# Fitting a nanobody to the loops of a COG3650 protein

How does a binder grip a patch where greasy side chains sit right beside charged ones? This site on a COG3650 family protein from Novosphingobium is built largely of loops, and it mixes phenylalanine, methionine and proline with acidic residues and an arginine. A partner has to cover the nonpolar parts without stranding the polar groups around them.

The target sequence, possibly one domain of the protein: MPGDAADHRPWNGITAQETVHFMGTEPFWNGTVGPRGLTYATPGDEKGETAPVTRFAGRGGVSFSGVLSDKPTTLVVTPGECSDGMSDARYPFIVTLRIGETTLKGCGWTDREPRSRTGG

The starting nanobody: QVQLQESGGGLVQAGGSLRLSCAASGRTDGIAAMAWFRQTPGKEREFVAAITRKKKKPLYADSVKGRLTISRGNAKNTVSLQMNVLKPDDTAVYYCAAIEFEGDGFRFYWGQGTQVTVSS

In silico complex, binder last:
């Protein structure tokens, strides 16, 4: 059970070899994070910026730390049902991304834990 | 391909108003949202406001809440941005965008932009 104080094992819902896909819509941002680093894209930079990250698997999720645009960056992925707020899609992970002083909330998924059918 | 046509920009004194309009044409069936962004020289495009096909409640950047209002136009895939109590900081090129979900992220179609200049 994630978050059990007696359970010191790292959460294993996303392995170090897996890529997490993520997106948010308030406002729009998207990207990936995994063994090849973190790629963060916005409407103003659609190709995105890619940076190396250090992964940490806690009891309730995984986090990835690095630097984007010279700002400390942390992306946290936790299990939980998530909605993008603009479609009927449901996502298995909640994503919190901090870049410097900016905090963004969005949704994530992996190939093993896909999002549901999108509404379009 | 989606084409966007913007209109309504211009020069206005601080405290004044402008109304921007945008129409999307072409292959519009996949448009999930339409939005306004703005850009000053040397900065990335900044989100201003969005309205979605599925949810009628608009989204706004905090910096523009209460002053700028996005609404649907009379024609399909038309939006407008009513801009009130304009400040010199609102000076920018304003871009209309049509947004589709594509793969794991978004596809953005952009207009050519319309200049808004707010003099003090």
């Amino acid at each position: 059970m994630p978050g059990d104080a007696a359970d010191h094992r790292p959460w294993n819902g996303i392995t170090a070899q897996e890529t997490v896909h993520f997106m948010g819509t308030e406002p729009f941002w998207n990207g990936t994070v995994g063994p090849r680093g973190l790629t963060y894209a916005t409407p103003g930079d659609e190709k995105g910026e890619t940076a190396p990250v250090t992964r940490f698997a806690g009891r309730g999720g995984v986090s990835f730390s690095g630097v984007l645009s010279d700002k400390p960056t942390t992306l946290v992925v936790t299990p939980g049902e998530c909605s993008d707020g603009m479609s009927d899609a449901r996502y298995p992970f909640i994503v919190t991304l901090r870049i410097g002083e900016t905090t963004l909330k969005g949704c994530g998924w992996t190939d093993r834990e896909p999002r549901s059918r999108t509404g379009g | 391909q989606v084409q966007l046509q913007e209109s309504g920009g211009g020069l206005v004194q601080a405290g004044g108003s402008l109304r921007l309009s945008c129409a999307a044409s072409g292959r519009t069936d996949g448009i999930a949202a339409m939005a306004w962004f703005r850009q000053t020289p040397g900065k990335e495009r900044e989100f201003v406001a969005a309205i979605t096909r599925k949810k009628k409640k608009p989204l706004y950047a905090d910096s523009v809440k209460g002053r700028l209002t996005i609404s649907r136009g009379n024609a399909k895939n038309t939006v407008s941005l009513q801009m009130n109590v304009l400040k010199p900081d609102d000076t920018a090129v304003y871009y209309c965008a049509a947004i589709e979900f594509e793969g794991d992220g978004f596809r953005f179609y952009w207009g050519q932009g319309t200049q808004v200049t707010v003099s003090s």

Residues are numbered sequentially along each chain, not by an antibody scheme. All structures and binding effects here were computed, and none was measured. Each step tried a few swaps on the working design, the best nanobody up to that point.

At the start, the binder's Phe37, Phe47, Ala50, Ile99, Phe106 and Phe108 gathered around the target's Phe28. CDR2 lay against the target loop carrying Met86, while CDR3 reached the target's His21 and Arg115.

## 1. Asp104→Ser + Gly105→Arg

This CDR3 pair was predicted to weaken binding. Asp104 had hydrogen-bonded to the target's His21, and serine kept the packing against His21 and Trp109 but not the bond. Arg105, like the glycine, only grazed the target's Asn30, so it apparently offered little in return.

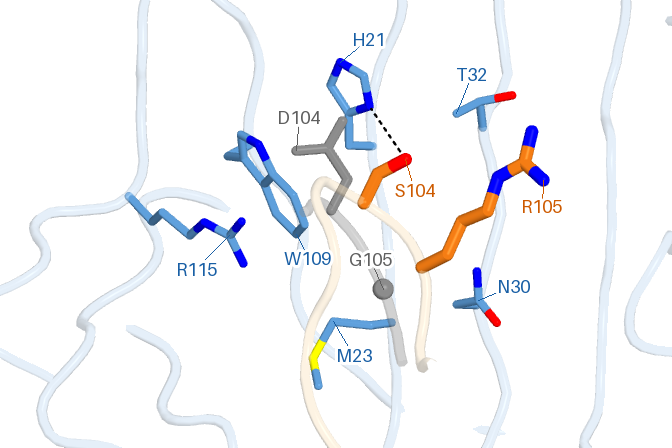
Asp104→Ser + Gly105→Arg near the target's His21, Asn30 and Trp109, with old side chains gray, new ones orange and target residues blue. Here and below, any dashes link polar atoms that lie close in one sampled model; a bond that most other predictions lack is treated as absent in the text.

## 2. Lys54→Trp + Gly103→Ala

Predicted affinity fell. In CDR2, tryptophan traded Lys54's salt bridge with the target's Asp88 for packing on Met86 and Ser87. In CDR3, alanine lost the backbone hydrogen bond from Gly103 to the target's Arg115, although the binder's Glu102 picked one up. Glycine allows backbone shapes that alanine resists, which may have mattered here.

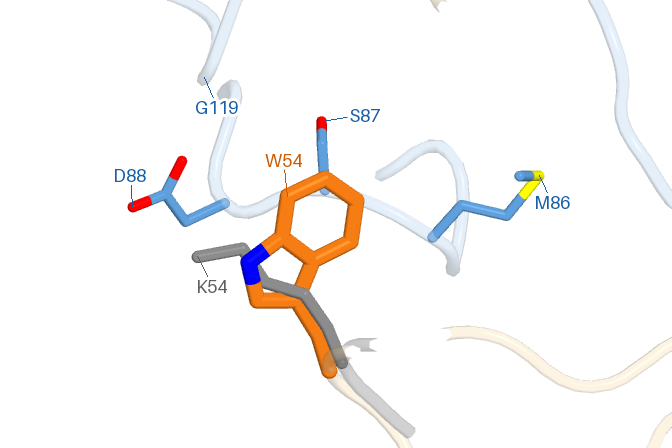
Lys54→Trp beside the target's Met86, Ser87 and Asp88.

## 3. Ala33→Leu + Leu59→Asp

The result was a large predicted loss. Leu33 in CDR1 gained packing on the target's Phe28 and Met86. In CDR2, however, Leu59 had rested against the target's Glu26, and aspartate put a second negative charge there. Repulsion is a plausible cause, and the binder's Asp104 also lost its hold on the target's His21.

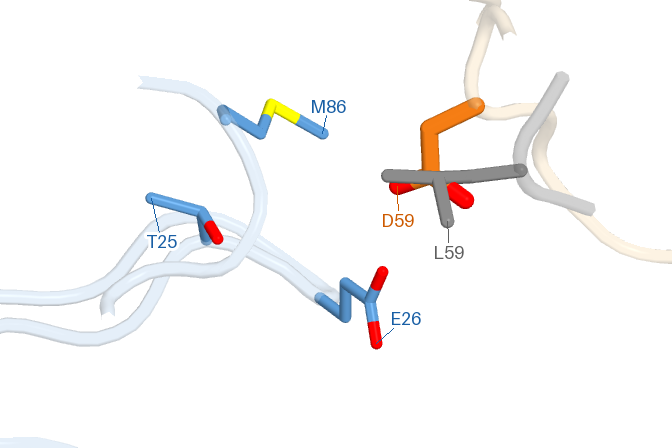
Leu59→Asp next to the target's Thr25, Glu26 and Met86.

## 4. Lys54→Met + Lys55→Asp + Asp104→Leu

Together these were predicted to be very harmful. Met54 packed on the target's Met86 and Ser87 but could not pair with Asp88, and Asp55 lost the lysine's contact with the target's Gly85. Leu104 touched the target's His21 without a hydrogen bond. Turning CDR2 from positive to negative probably suited this acidic neighborhood poorly.

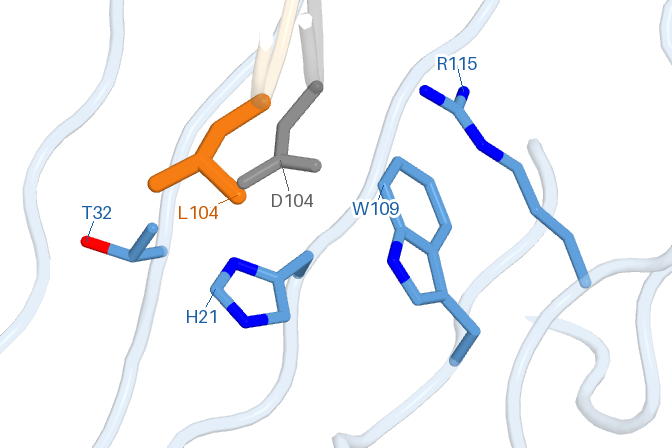
Asp104→Leu near the target's His21, Trp109 and Arg115.

## 5. Ala32→Val + Thr52→Ile + Asp104→Gly

Predicted binding was essentially unchanged, and the working design stayed as it was. Val32 in CDR1 reached the target's Met86, while Ile52 in CDR2 added the target's Phe28 to the threonine's Met86 contact. Gly104 gave up the bond to the target's His21, and the binder's Phe37 and Phe47 slipped off Phe28. Gains and losses may have canceled.

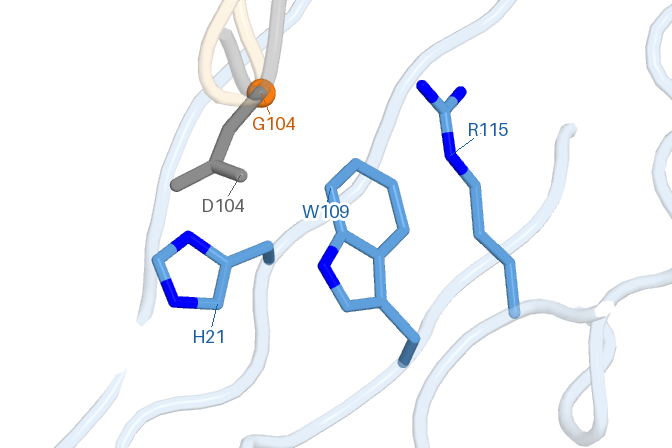
Asp104→Gly with the target's His21, Trp109 and Arg115.

## 6. Lys54→Asn + Lys55→Ser + Asp104→Met

The predicted effect was negative. Neither of the shorter CDR2 side chains held a steady contact, leaving the target's Asp88 and Gly85 without their lysine partners. Met104 preserved packing on the target's His21 and Trp109 but not the hydrogen bond. Interactions had been removed with nothing evident to replace them.

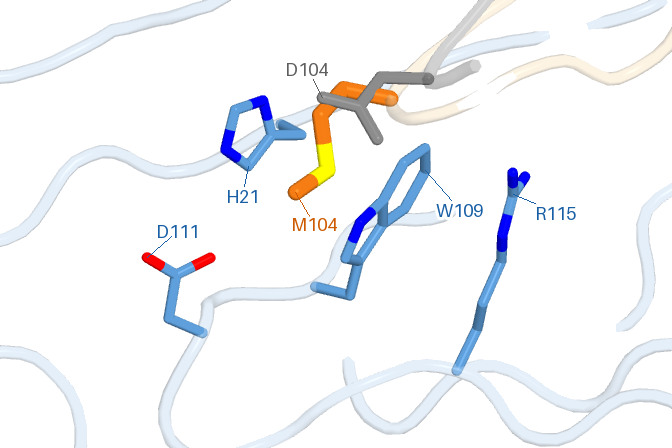
Asp104→Met against the target's His21 and Trp109.

## 7. Gly103→Gln + Asp104→Trp

Enlarging these two CDR3 residues brought a predicted loss. Gln103 merely brushed the target's Arg115, where glycine had made a backbone hydrogen bond. Trp104 packed on the target's His21 but lost both the bond to it and the contact with Trp109. Extra bulk seemed a poor substitute for well-placed polar groups.

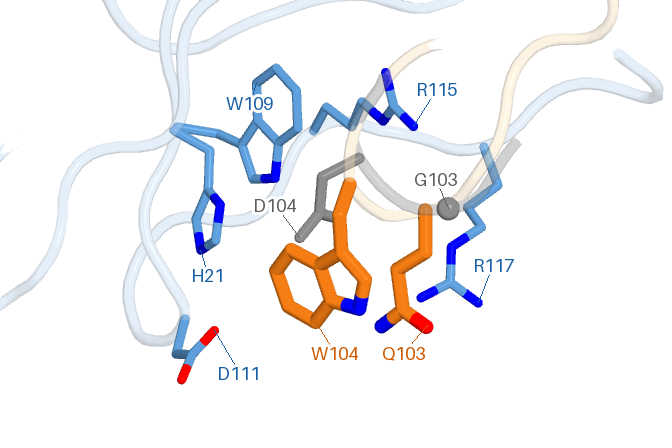
Gly103→Gln + Asp104→Trp near the target's His21, Trp109 and Arg115.

## 8. Ala33→Ser + Ile99→Phe + Phe101→Gln

Predicted affinity fell sharply. The complex could not be modelled reliably, so the new contacts are unknown. In CDR3, Ile99 had packed on the target's Phe28, and Phe101 on its Met23 and Ser87. Crowding the first spot or making the second polar could each have disrupted the fit, and Ser33 cannot be ruled out.

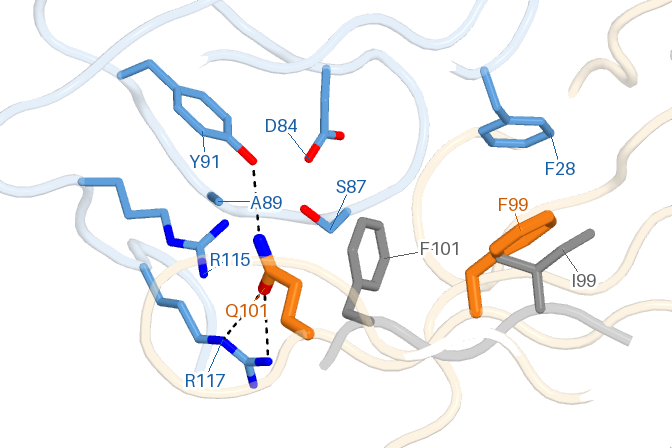
Ile99→Phe + Phe101→Gln with the target's Phe28, Asp84 and Ser87.

## 9. Phe101→Ile + Gly105→Phe + Phe106→Val

This CDR3 trio was predicted to be harmful, and the nanobody shifted on the target. Phe106 had spanned the target's Met23, Thr25, Phe28 and Asn30, whereas valine reached only Met23. Ile101 moved to the target's Met86 and made a backbone hydrogen bond to Arg117, while Phe105 hardly engaged. The smaller side chains probably could not cover what the original rings had.

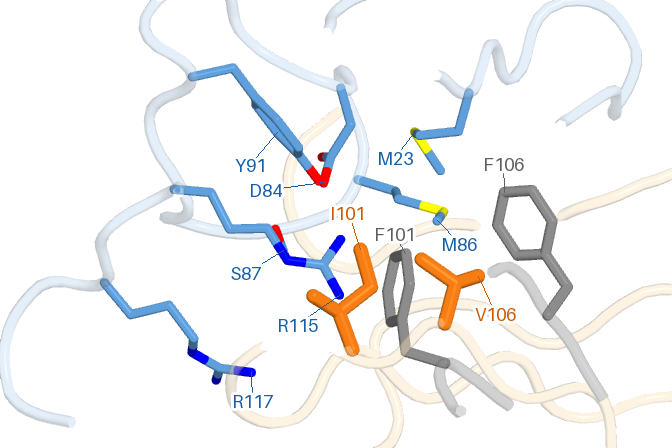
Phe101→Ile + Phe106→Val around the target's Met23, Met86 and Arg117.

## 10. Leu59→Val + Ile99→Val

These swaps produced a predicted gain, and both entered the working design. Val59 still packed on the target's Glu26, and Val99 on its Phe28. The changes appeared elsewhere: the binder's Ala32 and Lys54 now met the target's Met86, and Thr52 hydrogen-bonded to the backbone of the target's Gly85, though the binder's Phe37 left Phe28. Trimming a carbon from each side chain may have let the surfaces settle closer.

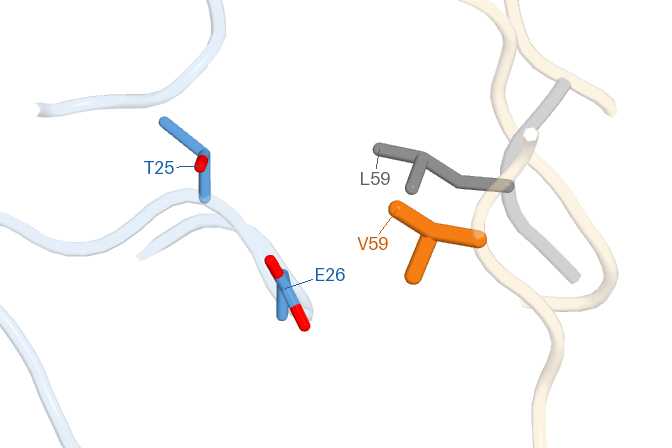
Leu59→Val beside the target's Thr25 and Glu26.

## 11. Ala33→Arg + Lys55→Asn + Phe101→Arg

The combination was predicted to weaken binding greatly. Arg33 formed a salt bridge with the target's Glu26, but Asn55 lost the one Lys55 made in the working design, along with its hold on the target's Gly85. Arg101 paired with the target's Asp84, yet sat near the positive Arg115 and abandoned the ring's packing on Met23 and Met86. The new ion pairs apparently could not repay those losses.

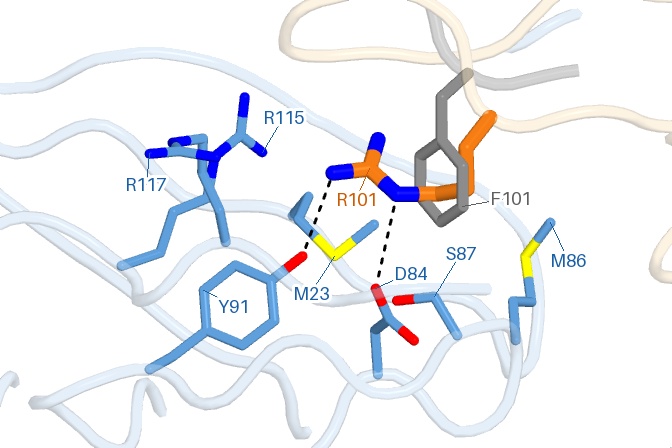
Phe101→Arg among the target's Asp84, Tyr91 and Arg115.

## 12. Thr52→Glu + Arg53→His + Phe101→Tyr

Here the predicted effect was negative. Tyr101 kept the ring's packing and added hydrogen bonds to the target's Asp84 and Ser87, while position 53 stayed marginal. Glu52 lost the threonine's bond to the target's Gly85 and placed a charge against Met86. Shedding water from a carboxylate is costly, which could have outweighed the new bonds.

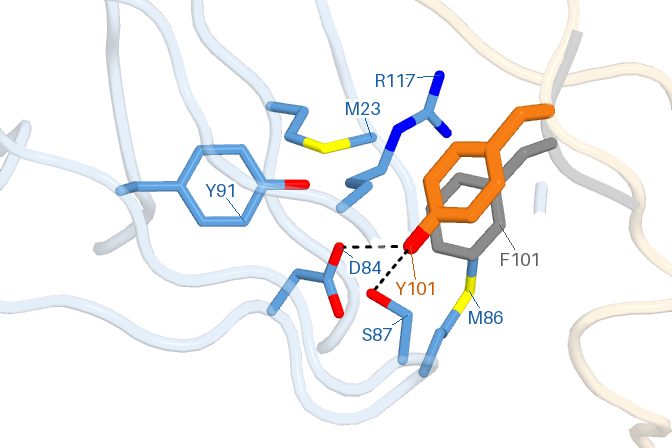
Phe101→Tyr near the target's Met23, Asp84 and Ser87.

## 13. Ala33→Thr + Gly103→Glu

A steep predicted loss followed. Glu103 kept the backbone bond to the target's Arg115 but brought its charge close to the target's Asp111. Thr33 only skimmed the target's Met86, where alanine had packed, and the binder's Ala32 and Lys54 lost that methionine too. Both repulsion and a looser grip on this loop may have contributed.

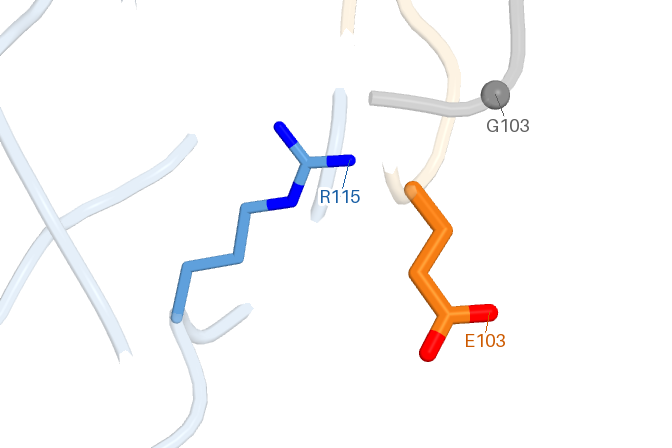
Gly103→Glu next to the target's Arg115.

## 14. Ala32→Pro + Phe106→Tyr

Predicted affinity dropped. Pro32 still packed on the target's Met86. Tyr106 kept the phenylalanine's contacts, reached the target's Trp29 and hydrogen-bonded to the backbone of Gly24. These contacts do not explain the loss, though proline can strain a loop and a buried hydroxyl carries a cost.

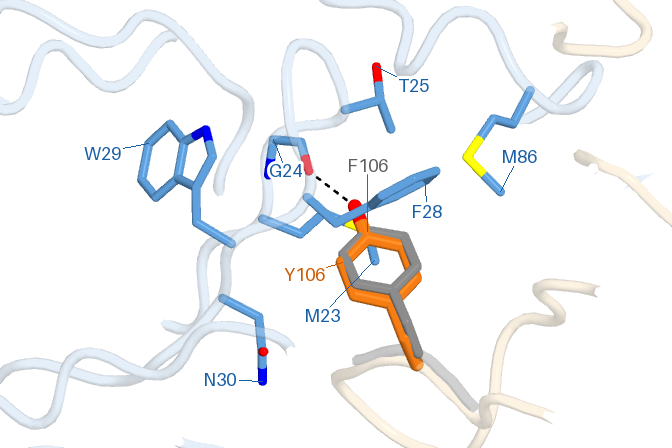
Phe106→Tyr among the target's Met23, Gly24, Phe28 and Trp29.

## 15. Phe106→Glu + Phe108→Tyr

The pair was predicted to be severely harmful, and no dependable binding arrangement emerged. Both CDR3 rings had packed on the target's Phe28, with Phe106 also covering Met23 and Met86, and Phe108 covering Pro43. Putting a charge into that greasy cluster is the likelier culprit, although neither swap was tried alone.

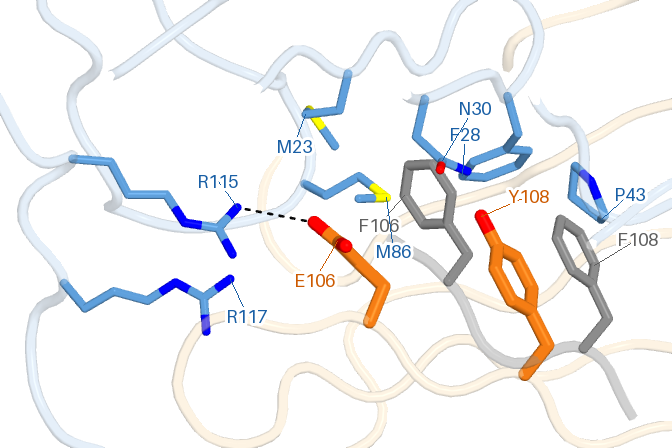
Phe106→Glu + Phe108→Tyr with the target's Met23, Phe28 and Pro43.

## 16. Ala33→Pro + Thr52→Asp + Phe101→Tyr

These swaps gave a large predicted loss. Pro33 reached the target's Phe28 and Tyr101 hydrogen-bonded to its Asp84, but Asp52 lost the bond to its Gly85. The binder's Ala32, Lys54, Tyr101 and Phe106 all lacked the earlier packing on the target's Met86. As in step 12, an acid beside that methionine may have been unwelcome.

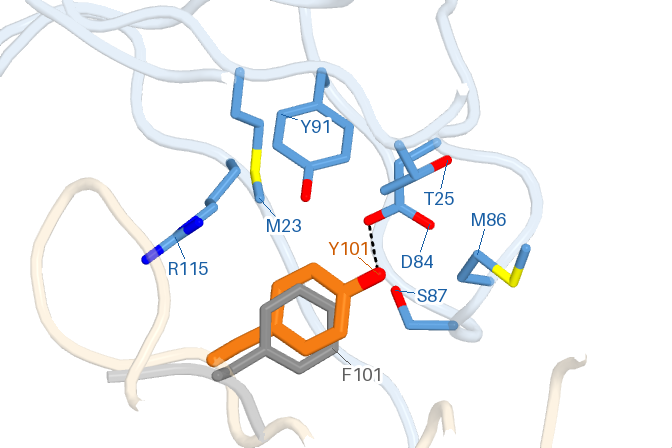
Phe101→Tyr beside the target's Met23, Asp84 and Met86.

## 17. Thr52→Ile + Lys54→Tyr + Arg107→Ile

Predicted affinity rose, and all three swaps joined the working design. Ile52 exchanged the threonine's hydrogen bond for packing across the target's Phe28, Gly85 and Met86. Tyr54 lay along the target's Gly85, Met86 and Ser87, bonding backbone to backbone with Gly85, and the binder's Lys55 gained a hydrogen bond to the target's Thr25. Position 107 in CDR3 made no steady contact before or after. A closer CDR2 fit is the likely explanation, but no single swap can be credited.

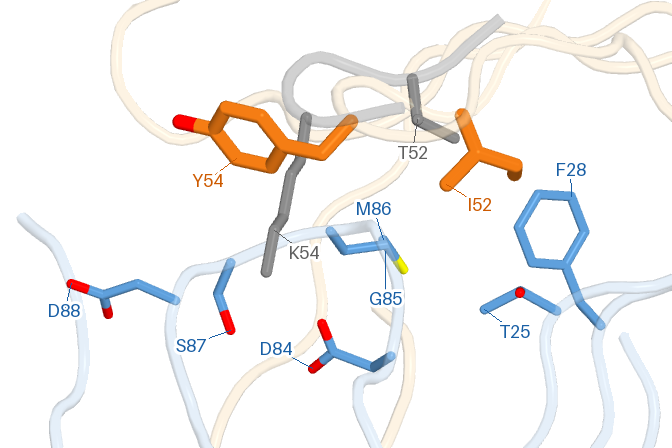
Thr52→Ile + Lys54→Tyr against the target's Phe28, Gly85, Met86 and Ser87.

## The final design

The best design overall came from step 17 and carried Thr52→Ile + Lys54→Tyr + Leu59→Val + Ile99→Val + Arg107→Ile. Its interface was modelled with confidence, and it showed a large predicted gain over the start.

Its sequence: QVQLQESGGGLVQAGGSLRLSCAASGRTDGIAAMAWFRQTPGKEREFVAAIIRYKKKPVYADSVKGRLTISRGNAKNTVSLQMNVLKPDDTAVYYCAAVEFEGDGFIFYWGQGTQVTVSS

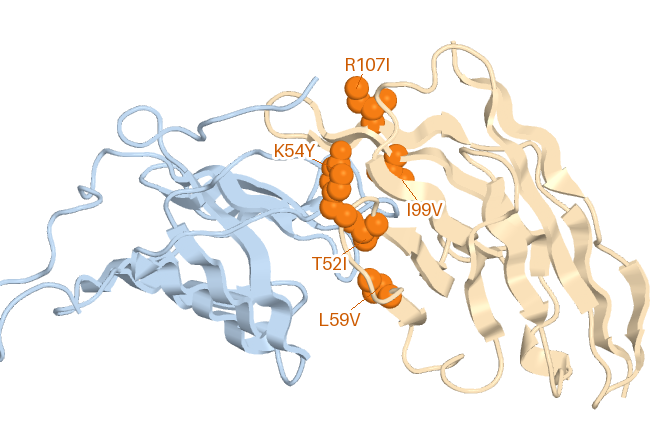
The whole final complex, with the target pale blue, the binder pale orange and side chains that differ from the start as orange spheres.

## What this target wants

The predictions favored nonpolar coverage of the target's Phe28 and Met86. In the final design, the binder's Ile52, Val99 and Phe106 touched both, with Phe47 and Phe108 helping to enclose Phe28 and Phe101 covering Met23 and Met86. Phenylalanine at 101 and 106 was never bettered, even when tyrosine added hydrogen bonds. Compact valines at 59 and 99 were favored as a pair, as was Tyr54 alongside Ile52.

Around that core, the preferred binder kept Lys55 paired with the target's Glu26, Gly103 bonded through its backbone to Arg115, and Asp104 bonded to His21, although step 5 suggested that the last could be offset.

The predictions disfavored acids at binder positions 52, 55, 59, 103 and 106, and every design that replaced Ala33 fared much worse. Because swaps always came in groups, these are patterns and not isolated effects. Overall, the models favored snug, uncharged packing at the center and complementary polar groups at the rim.